# Fitting a nanobody to an EthD family reductase

A methionine sits in a helix of this bacterial EthD family reductase, flanked by a phenylalanine, small nonpolar side chains and several aspartates. That partly greasy, partly acidic patch was the site for a 120-residue nanobody.

Target: MFKAFVFLKRKDGMSVEEFRSYYETTHALLGKRMLPNLKKYVRHYLNPVGDDGVDDMPYDVITELWFDDRADFDVGMAHISDPDNARIIGEDEENLFDRSAIRFVTVEDAETELDKGYTSQI

Starting binder: QLQLVESGGGLVQPGGSLRLSCEASGFTLSGSNAAWYRQAPGKQRELVAMINSGDATYYADSVKGRFTISRDNAKNTVYLQMNSLRPEDTAIYYCAKRDDRSPDYYDYYWGKGTPVTVSS

A model of the two together, with the target as the first chain:
Amino acid sequence: MFKAFVFLKRKDGMSVEEFRSYYETTHALLGKRMLPNLKKYVRHYLNPVGDDGVDDMPYDVITELWFDDRADFDVGMAHISDPDNARIIGEDEENLFDRSAIRFVTVEDAETELDKGYTSQI
Amino acid sequence: QLQLVESGGGLVQPGGSLRLSCEASGFTLSGSNAAWYRQAPGKQRELVAMINSGDATYYADSVKGRFTISRDNAKNTVYLQMNSLRPEDTAIYYCAKRDDRSPDYYDYYWGKGTPVTVSS
Repeated sequence: MFKAFVFLKRKDGMSVEEFRSYYETTHALLGKRMLPNLKKYVRHYLNPVGDDGVDDMPYDVITELWFDDRADFDVGMAHISDPDNARIIGEDEENLFDRSAIRFVTVEDAETELDKGYTSQI
Repeated sequence: QLQLVESGGGLVQPGGSLRLSCEASGFTLSGSNAAWYRQAPGKQRELVAMINSGDATYYADSVKGRFTISRDNAKNTVYLQMNSLRPEDTAIYYCAKRDDRSPDYYDYYWGKGTPVTVSS
């Protein structure tokens, strides 16, 4: 599986409730249509753990996208690169996101194997 | 000056073949993503074929087994060999290449297109 993440901040003047509603009812359907080879498409709406007067979170949501491999990701990007598709997506982003804050990344995983709590003998 | 120039389009009978070429100038096609799209009159543009930086290929279902994308790095050119052409393959064909200088994976340069007509 090949993973990509998009870090997103809501547009100025938009409530969290409006943002979530628009994303789930409009933008997510558009994203699904524009990326027909997605294997996973998840919006992770962020809840700050600490509330120590840091109210200026850089993001409201992290969107997770999965593709079978790098080649399928490249195909997805080619679909979006079509000028008509890019225009449609960009116009919808203006309704929803602070576009200056958008960050789009791929990842390299580094995993620590964890003991199964039960099977370990002390 | 960054340019993509398509050539090789024209009029062909059903069952015929054409080879489209896309020559890049001002940047190198080796190690980059390149694609062919087509737009028939009154239709949305569609991705037809793609070759990625690792030489993996993609084909739309409507052209699988009939079309072949390839790259010649020495000539800085991407090709689309089109065999067993059908009237529904009639379209303007566009070459596109990813902008390797852009941080955005979907930022592509586009050619002006080459028309292909498949007709008796």

All structures and binding effects here were computed, not measured, and would need experimental confirmation. Numbering runs sequentially along each chain, not by an antibody scheme.

In the starting model, binder N33, M50 and N52 gathered around target D74, while the CDR3 tyrosines Y105, Y106 and Y108 lay along the helix. From the binder's framework, R45 formed salt bridges with target D82 and D84. Each trial was compared with the reference, meaning the best design up to that point.

## Trial 1: S53I, Y58W and Y108N

In CDR2, binder S53 only grazed target R70 and Y58 rested on target V75; in CDR3, Y108 covered target A78 and S81. With these mutations, the binder was predicted to bind far less tightly. It had no reliable placement on the target. Losing the ring at 108 may have mattered, but the three effects could not be separated.

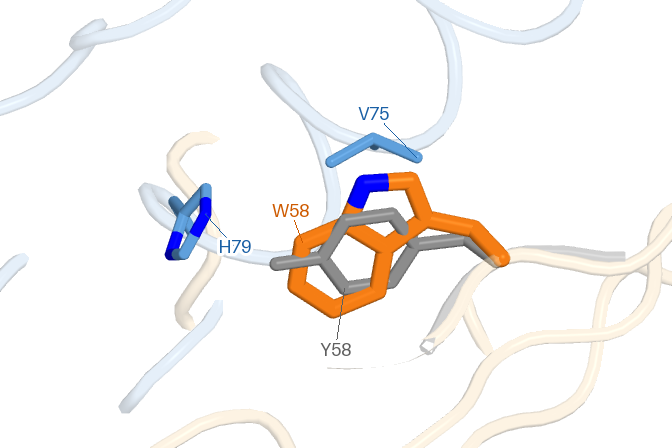
Y58W overlaid on the earlier pose near target V75 and H79, with the old side chain gray, the new one orange and target residues blue. Dashes in these pictures mark polar contacts in a single prediction; the description keeps to bonds found in a majority of the models.

## Trial 2: N52Y

Binder N52, in CDR2, lay against target D74 and hydrogen-bonded to it. If N52Y were made, binding would be expected to suffer badly. The model settled on no convincing complex. A short amide suits a nearby carboxylate, whereas tyrosine probably carried its donor too far out.

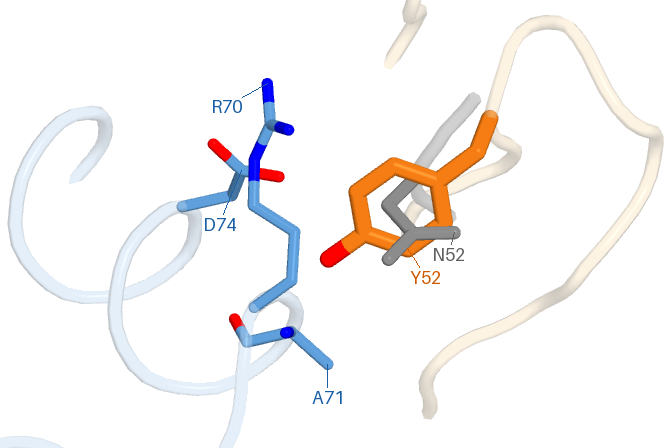
N52Y beside target R70, A71 and D74.

## Trial 3: N52R

Arginine next replaced the same asparagine facing target D74. Against the target, this variant was predicted to perform far worse than the reference. Its position was uncertain. Although arginine can pair with aspartate, size and geometry seemed to count for more here than opposite charge.

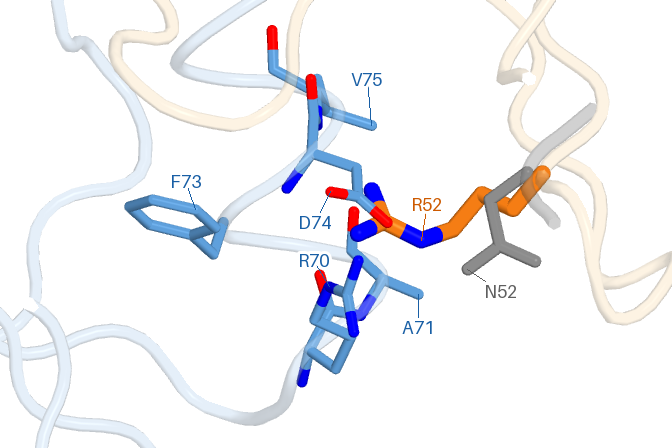
N52R overlaid on the earlier pose near target R70, F73 and D74.

## Trial 4: Y108E

Binder Y108, whose ring lay over target A78 and S81, became glutamate. The computed verdict was much weaker binding than the reference. No dependable pose emerged. Glutamate offers no flat packing surface, and its charge may have been unwelcome near the target's aspartates.

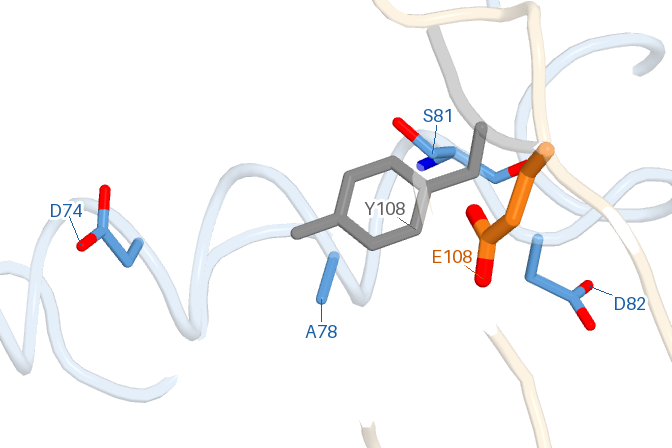
Y108E with target D74, A78, S81 and D82.

## Trial 5: M50F, Y105W and Y108F

Binder M50, in CDR2, touched target D74, V75 and A78. Binder Y105 met target F73, M77 and T106, and Y108 met target A78 and S81. Against the reference, the combination lost heavily on predicted binding. Its contacts could not be read with confidence. Three aromatic replacements apparently did not preserve the fit, though none could be blamed individually.

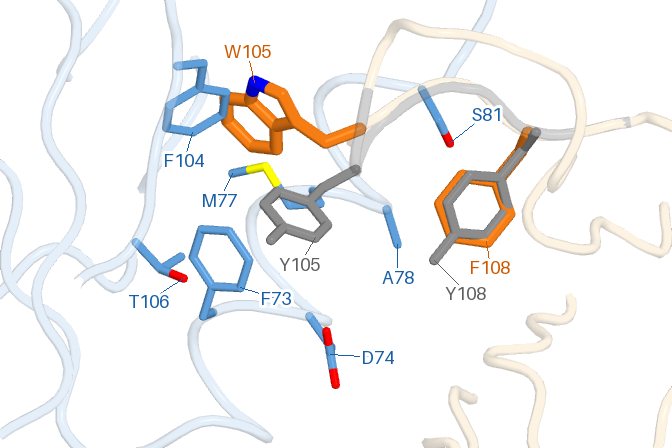
Y105W and Y108F overlaid on the earlier pose near target F73, M77, A78 and S81.

## Trial 6: Y106T

Binder Y106 spanned target M77, I80 and S81 on the helix and target F104 on a strand. As a result of Y106T, much of the predicted affinity was lost. The variant had no well-defined pose, plausibly because threonine was too short to bridge helix and strand.

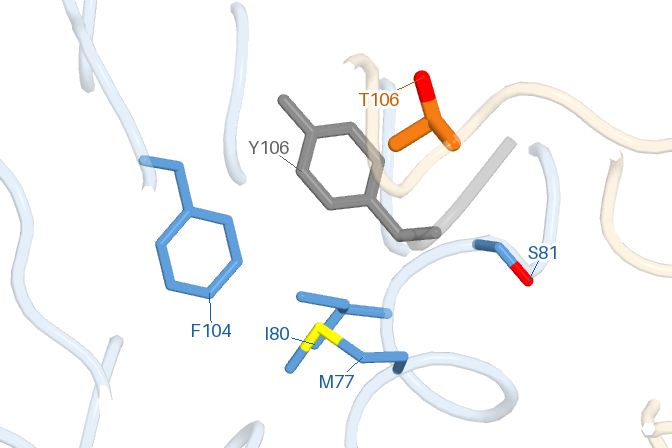
Y106T among target M77, I80, S81 and F104.

## Trial 7: Y105D

Binder Y105 leaned on the largely nonpolar cluster of target F73, M77 and T106. With Y105D, the modelled binder appeared to hold the target far less tightly. It could not be placed reliably. Pressing a carboxylate onto phenylalanine and methionine would likely strip away its water without supplying a partner.

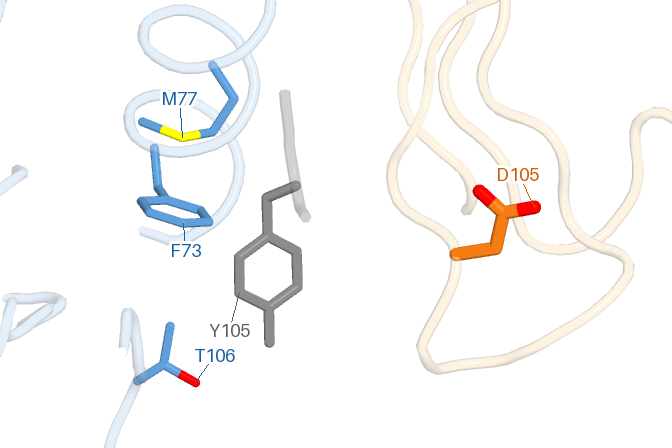
Y105D overlaid on the earlier pose by target F73, M77 and T106.

## Trial 8: D104R

Binder D104, in CDR3, had no lasting contact with the target. If D104R were made, binding would be expected to improve, and this variant became the reference.

The arginine lay against target R99 and I102 and hydrogen-bonded to the backbone of R99. Its reach probably added enough to outweigh bringing two positive charges together. Elsewhere, binder P103 met target R103, binder Y37 bonded to the backbone of target H79, and binder L47 traded target H79 for V75. Binder N33 and N52 lost their packing against target D74.

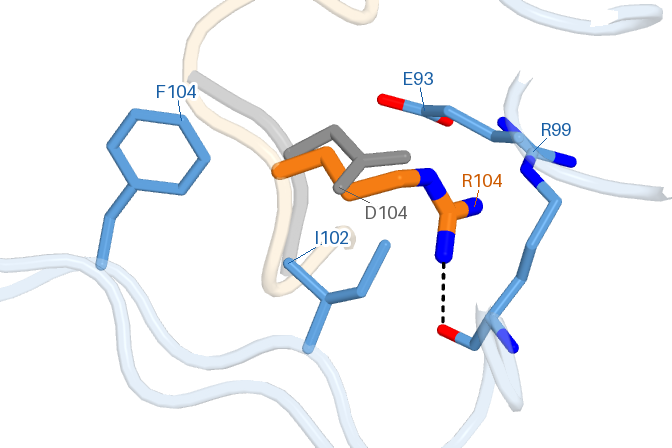
D104R, with the old binder overlaid on the new pose, near target E93, R99, I102 and F104.

## Trial 9: Y108F

With D104R carried forward, binder Y108, still over target A78 and S81, lost just its hydroxyl. The Y108F variant was predicted to perform far worse than the reference. No trustworthy complex formed in the model. The contacts did not explain this, since the tyrosine had shown no hydrogen bond to the target.

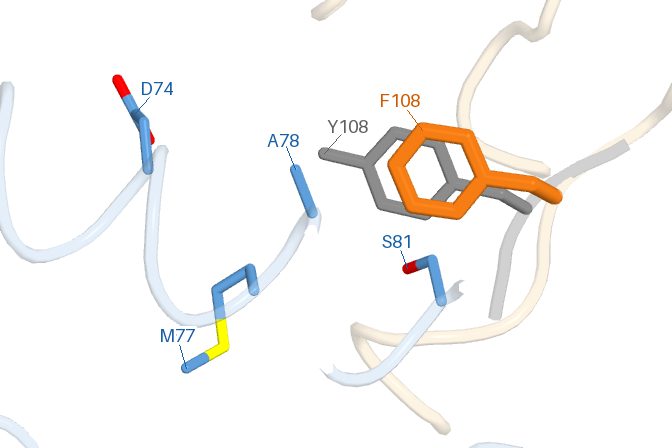
Y108F beside target D74, M77, A78 and S81.

## Trial 10: Y105F, Y106K and Y108H

Binder Y105 now touched target F73, M77 and F104. Binder Y106 met target M77, I80 and F104 and hydrogen-bonded to target E93, while Y108 stayed on target A78 and S81. The computed call for the three mutations was greatly weakened binding. The pose was unresolved. Lysine could in principle pair with target E93, but altering the whole tyrosine row probably cost too much packing.

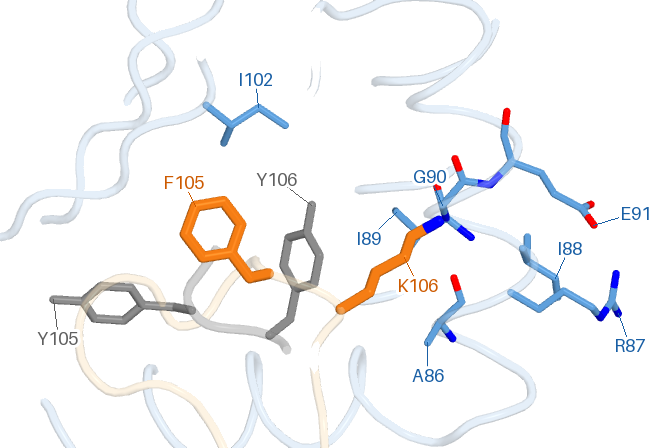
Y106K and Y105F overlaid on the earlier pose, with target A86 through E91 and I102.

## Trial 11: N52I, Y58L and Y106Q

Binder N52 bonded to target D74, Y58 touched target V75, and Y106 joined nonpolar packing to its bond with target E93. Against the reference, this set was expected to lose by a wide margin. No clear binding mode remained. Isoleucine's side chain cannot hydrogen-bond and the other replacements removed rings, so several losses may have added up.

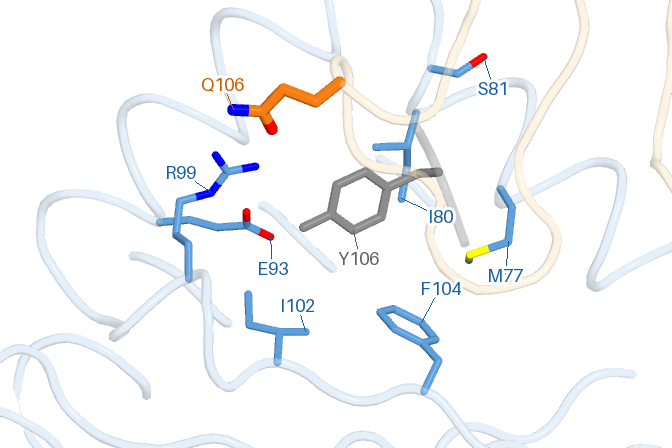
Y106Q overlaid on the earlier pose near target M77, I80, E93 and F104.

## Trial 12: Y108W

Tryptophan enlarged the ring that binder Y108 had held against target A78 and S81. As a result, predicted affinity fell sharply. The new ring touched the same residues, and binder R45 gained target P83. However, binder Y37 lost its bond to target H79, and binder P103 left target R103. The extra bulk may have nudged the binder out of its best fit.

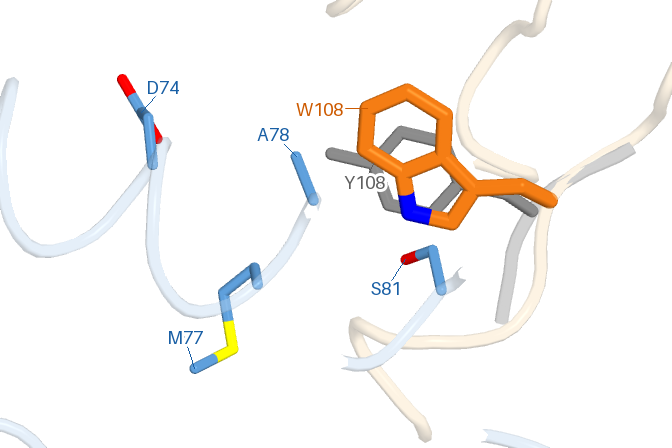
Y108W against target D74, M77, A78 and S81.

## Trial 13: M50F, P103G and Y105F

Binder M50 lay on target D74 and V75, P103 on target R103, and Y105 on target F73, M77 and F104. With all three mutated, the binder appeared far weaker in the prediction. Its placement was doubtful. Glycine may have loosened CDR3, although that mutation was never tested alone.

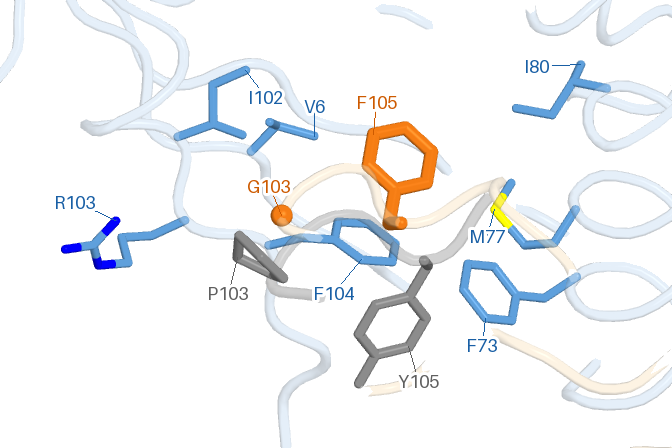
Y105F and P103G near target F73, M77, R103 and F104.

## Trial 14: R104H, Y105I and Y106M

Binder R104 reached target R99 and I102, while Y105 and Y106 shared target M77 and F104. If these mutations were made, binding would be severely compromised, according to the prediction. No credible pose was found. A shorter reach at 104 and the loss of both rings could each have contributed.

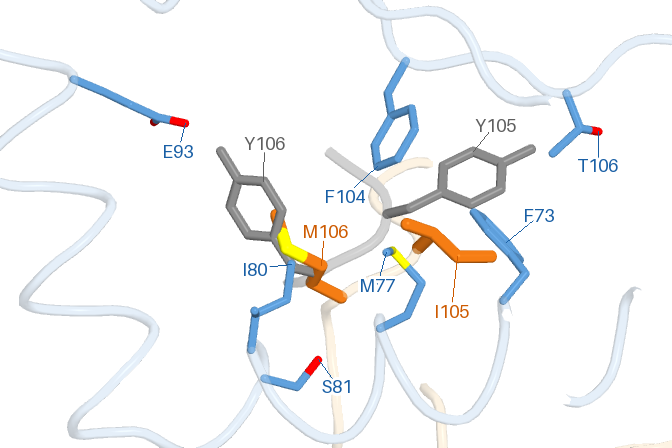
Y106M and Y105I with target F73, M77, I80, E93 and F104.

## Trial 15: A34V, M50F and Y105P

Binder A34, in CDR1, made no consistent target contact. Binder M50 touched target D74 and V75, and Y105 touched target F73, M77 and F104. The variant was predicted to perform better than the reference and replaced it.

Binder V34 stayed off the target, F50 kept methionine's partners and added target A78, and P105 retained tyrosine's partners. Binder R45 and N52 gained packing on target P83 and D74, respectively, while binder Y37 lost its packing on target A78. Proline may have stiffened the loop while still offering a nonpolar face. M50F had also appeared in two poorly ranked combinations, so its own contribution remained unclear.

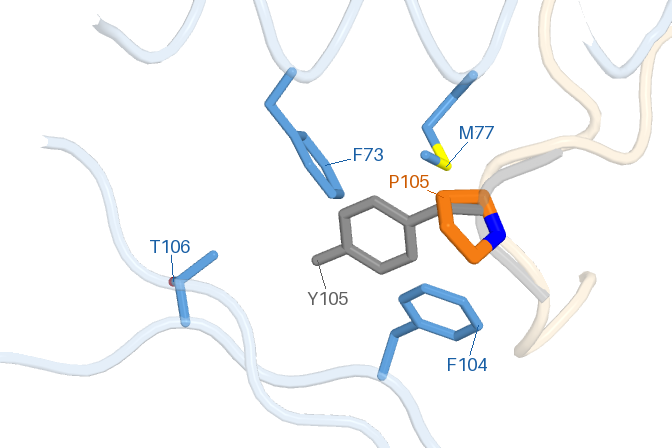
Y105P beside target F73, M77, F104 and T106.

## Trial 16: V34A

Binder V34, which had no stable target partner, returned to alanine. The computed call was improved binding, making this the reference, with F50, R104 and P105 retained.

Alanine did not contact the target either. Binder W110 gained a hydrogen bond to target S81, while binder Y37 and F50 lost their links to target A78 and binder R45 left target P83. These shifts did not clearly explain the gain, but the smaller residue may have suited the nanobody's core. The previous improvement therefore seemed to come from M50F and Y105P taken together.

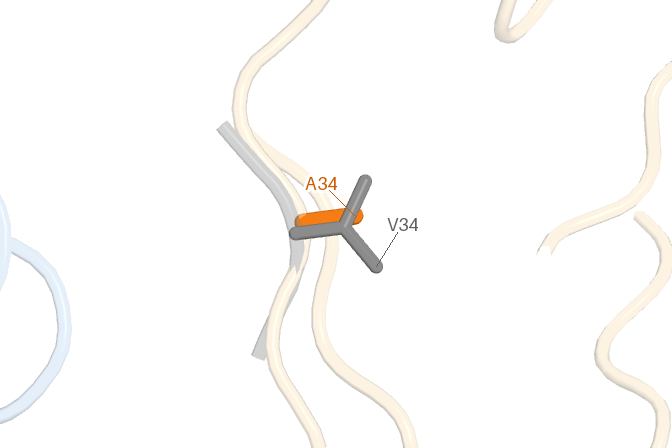
V34A in the binder, with no target residue near enough to be drawn.

## Trial 17: P105H

Binder P105 nestled against target F73, M77 and F104. Against the reference, P105H lost badly on predicted binding. The model could not position it with confidence. Histidine probably gave up proline's backbone restraint while bringing a polar ring to a greasy patch.

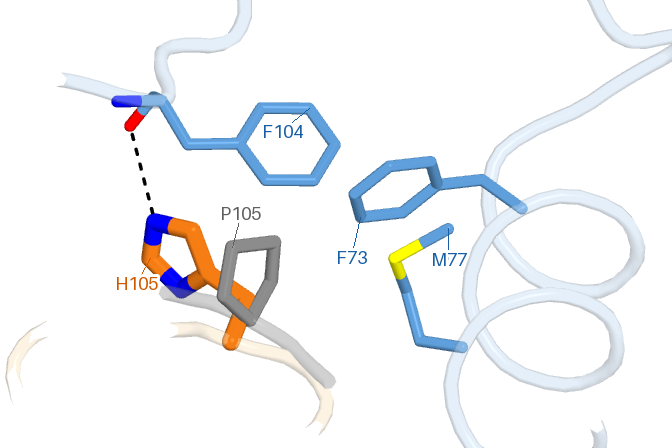
P105H facing target F73, M77 and F104.

## What this target wants from a binder

The best design came from trial 16. It differed from the start by M50F, D104R and Y105P, had a confidently modelled interface, and ranked far higher in predicted binding.

Final binder: QLQLVESGGGLVQPGGSLRLSCEASGFTLSGSNAAWYRQAPGKQRELVAFINSGDATYYADSVKGRFTISRDNAKNTVYLQMNSLRPEDTAIYYCAKRDDRSPRPYDYYWGKGTPVTVSS

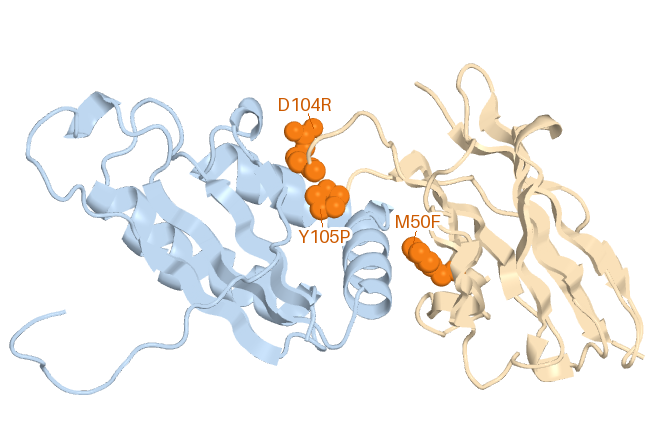
The final complex, with the target pale blue, the binder pale orange and side chains that differ from the start as orange spheres.

In CDR3, the predictions favored a long arginine at 104 reaching the backbone of target R99, and tyrosine at 106 covering target M77, I80 and F104 while bonding to target E93. They favored tyrosine specifically at 108, over target A78 and S81, where even phenylalanine and tryptophan fared poorly. A compact, nonpolar proline at binder 105 was favored in company with phenylalanine at 50.

Around that core, the final model used binder N33 to bond with target D74, binder R45 to pair with target D82 and D84, and binder W110 to hold target S81, though none of these was varied. The predictions argued against bulky replacements for binder N52, valine at 34, aspartate or histidine at 105, and shortening 106 to threonine.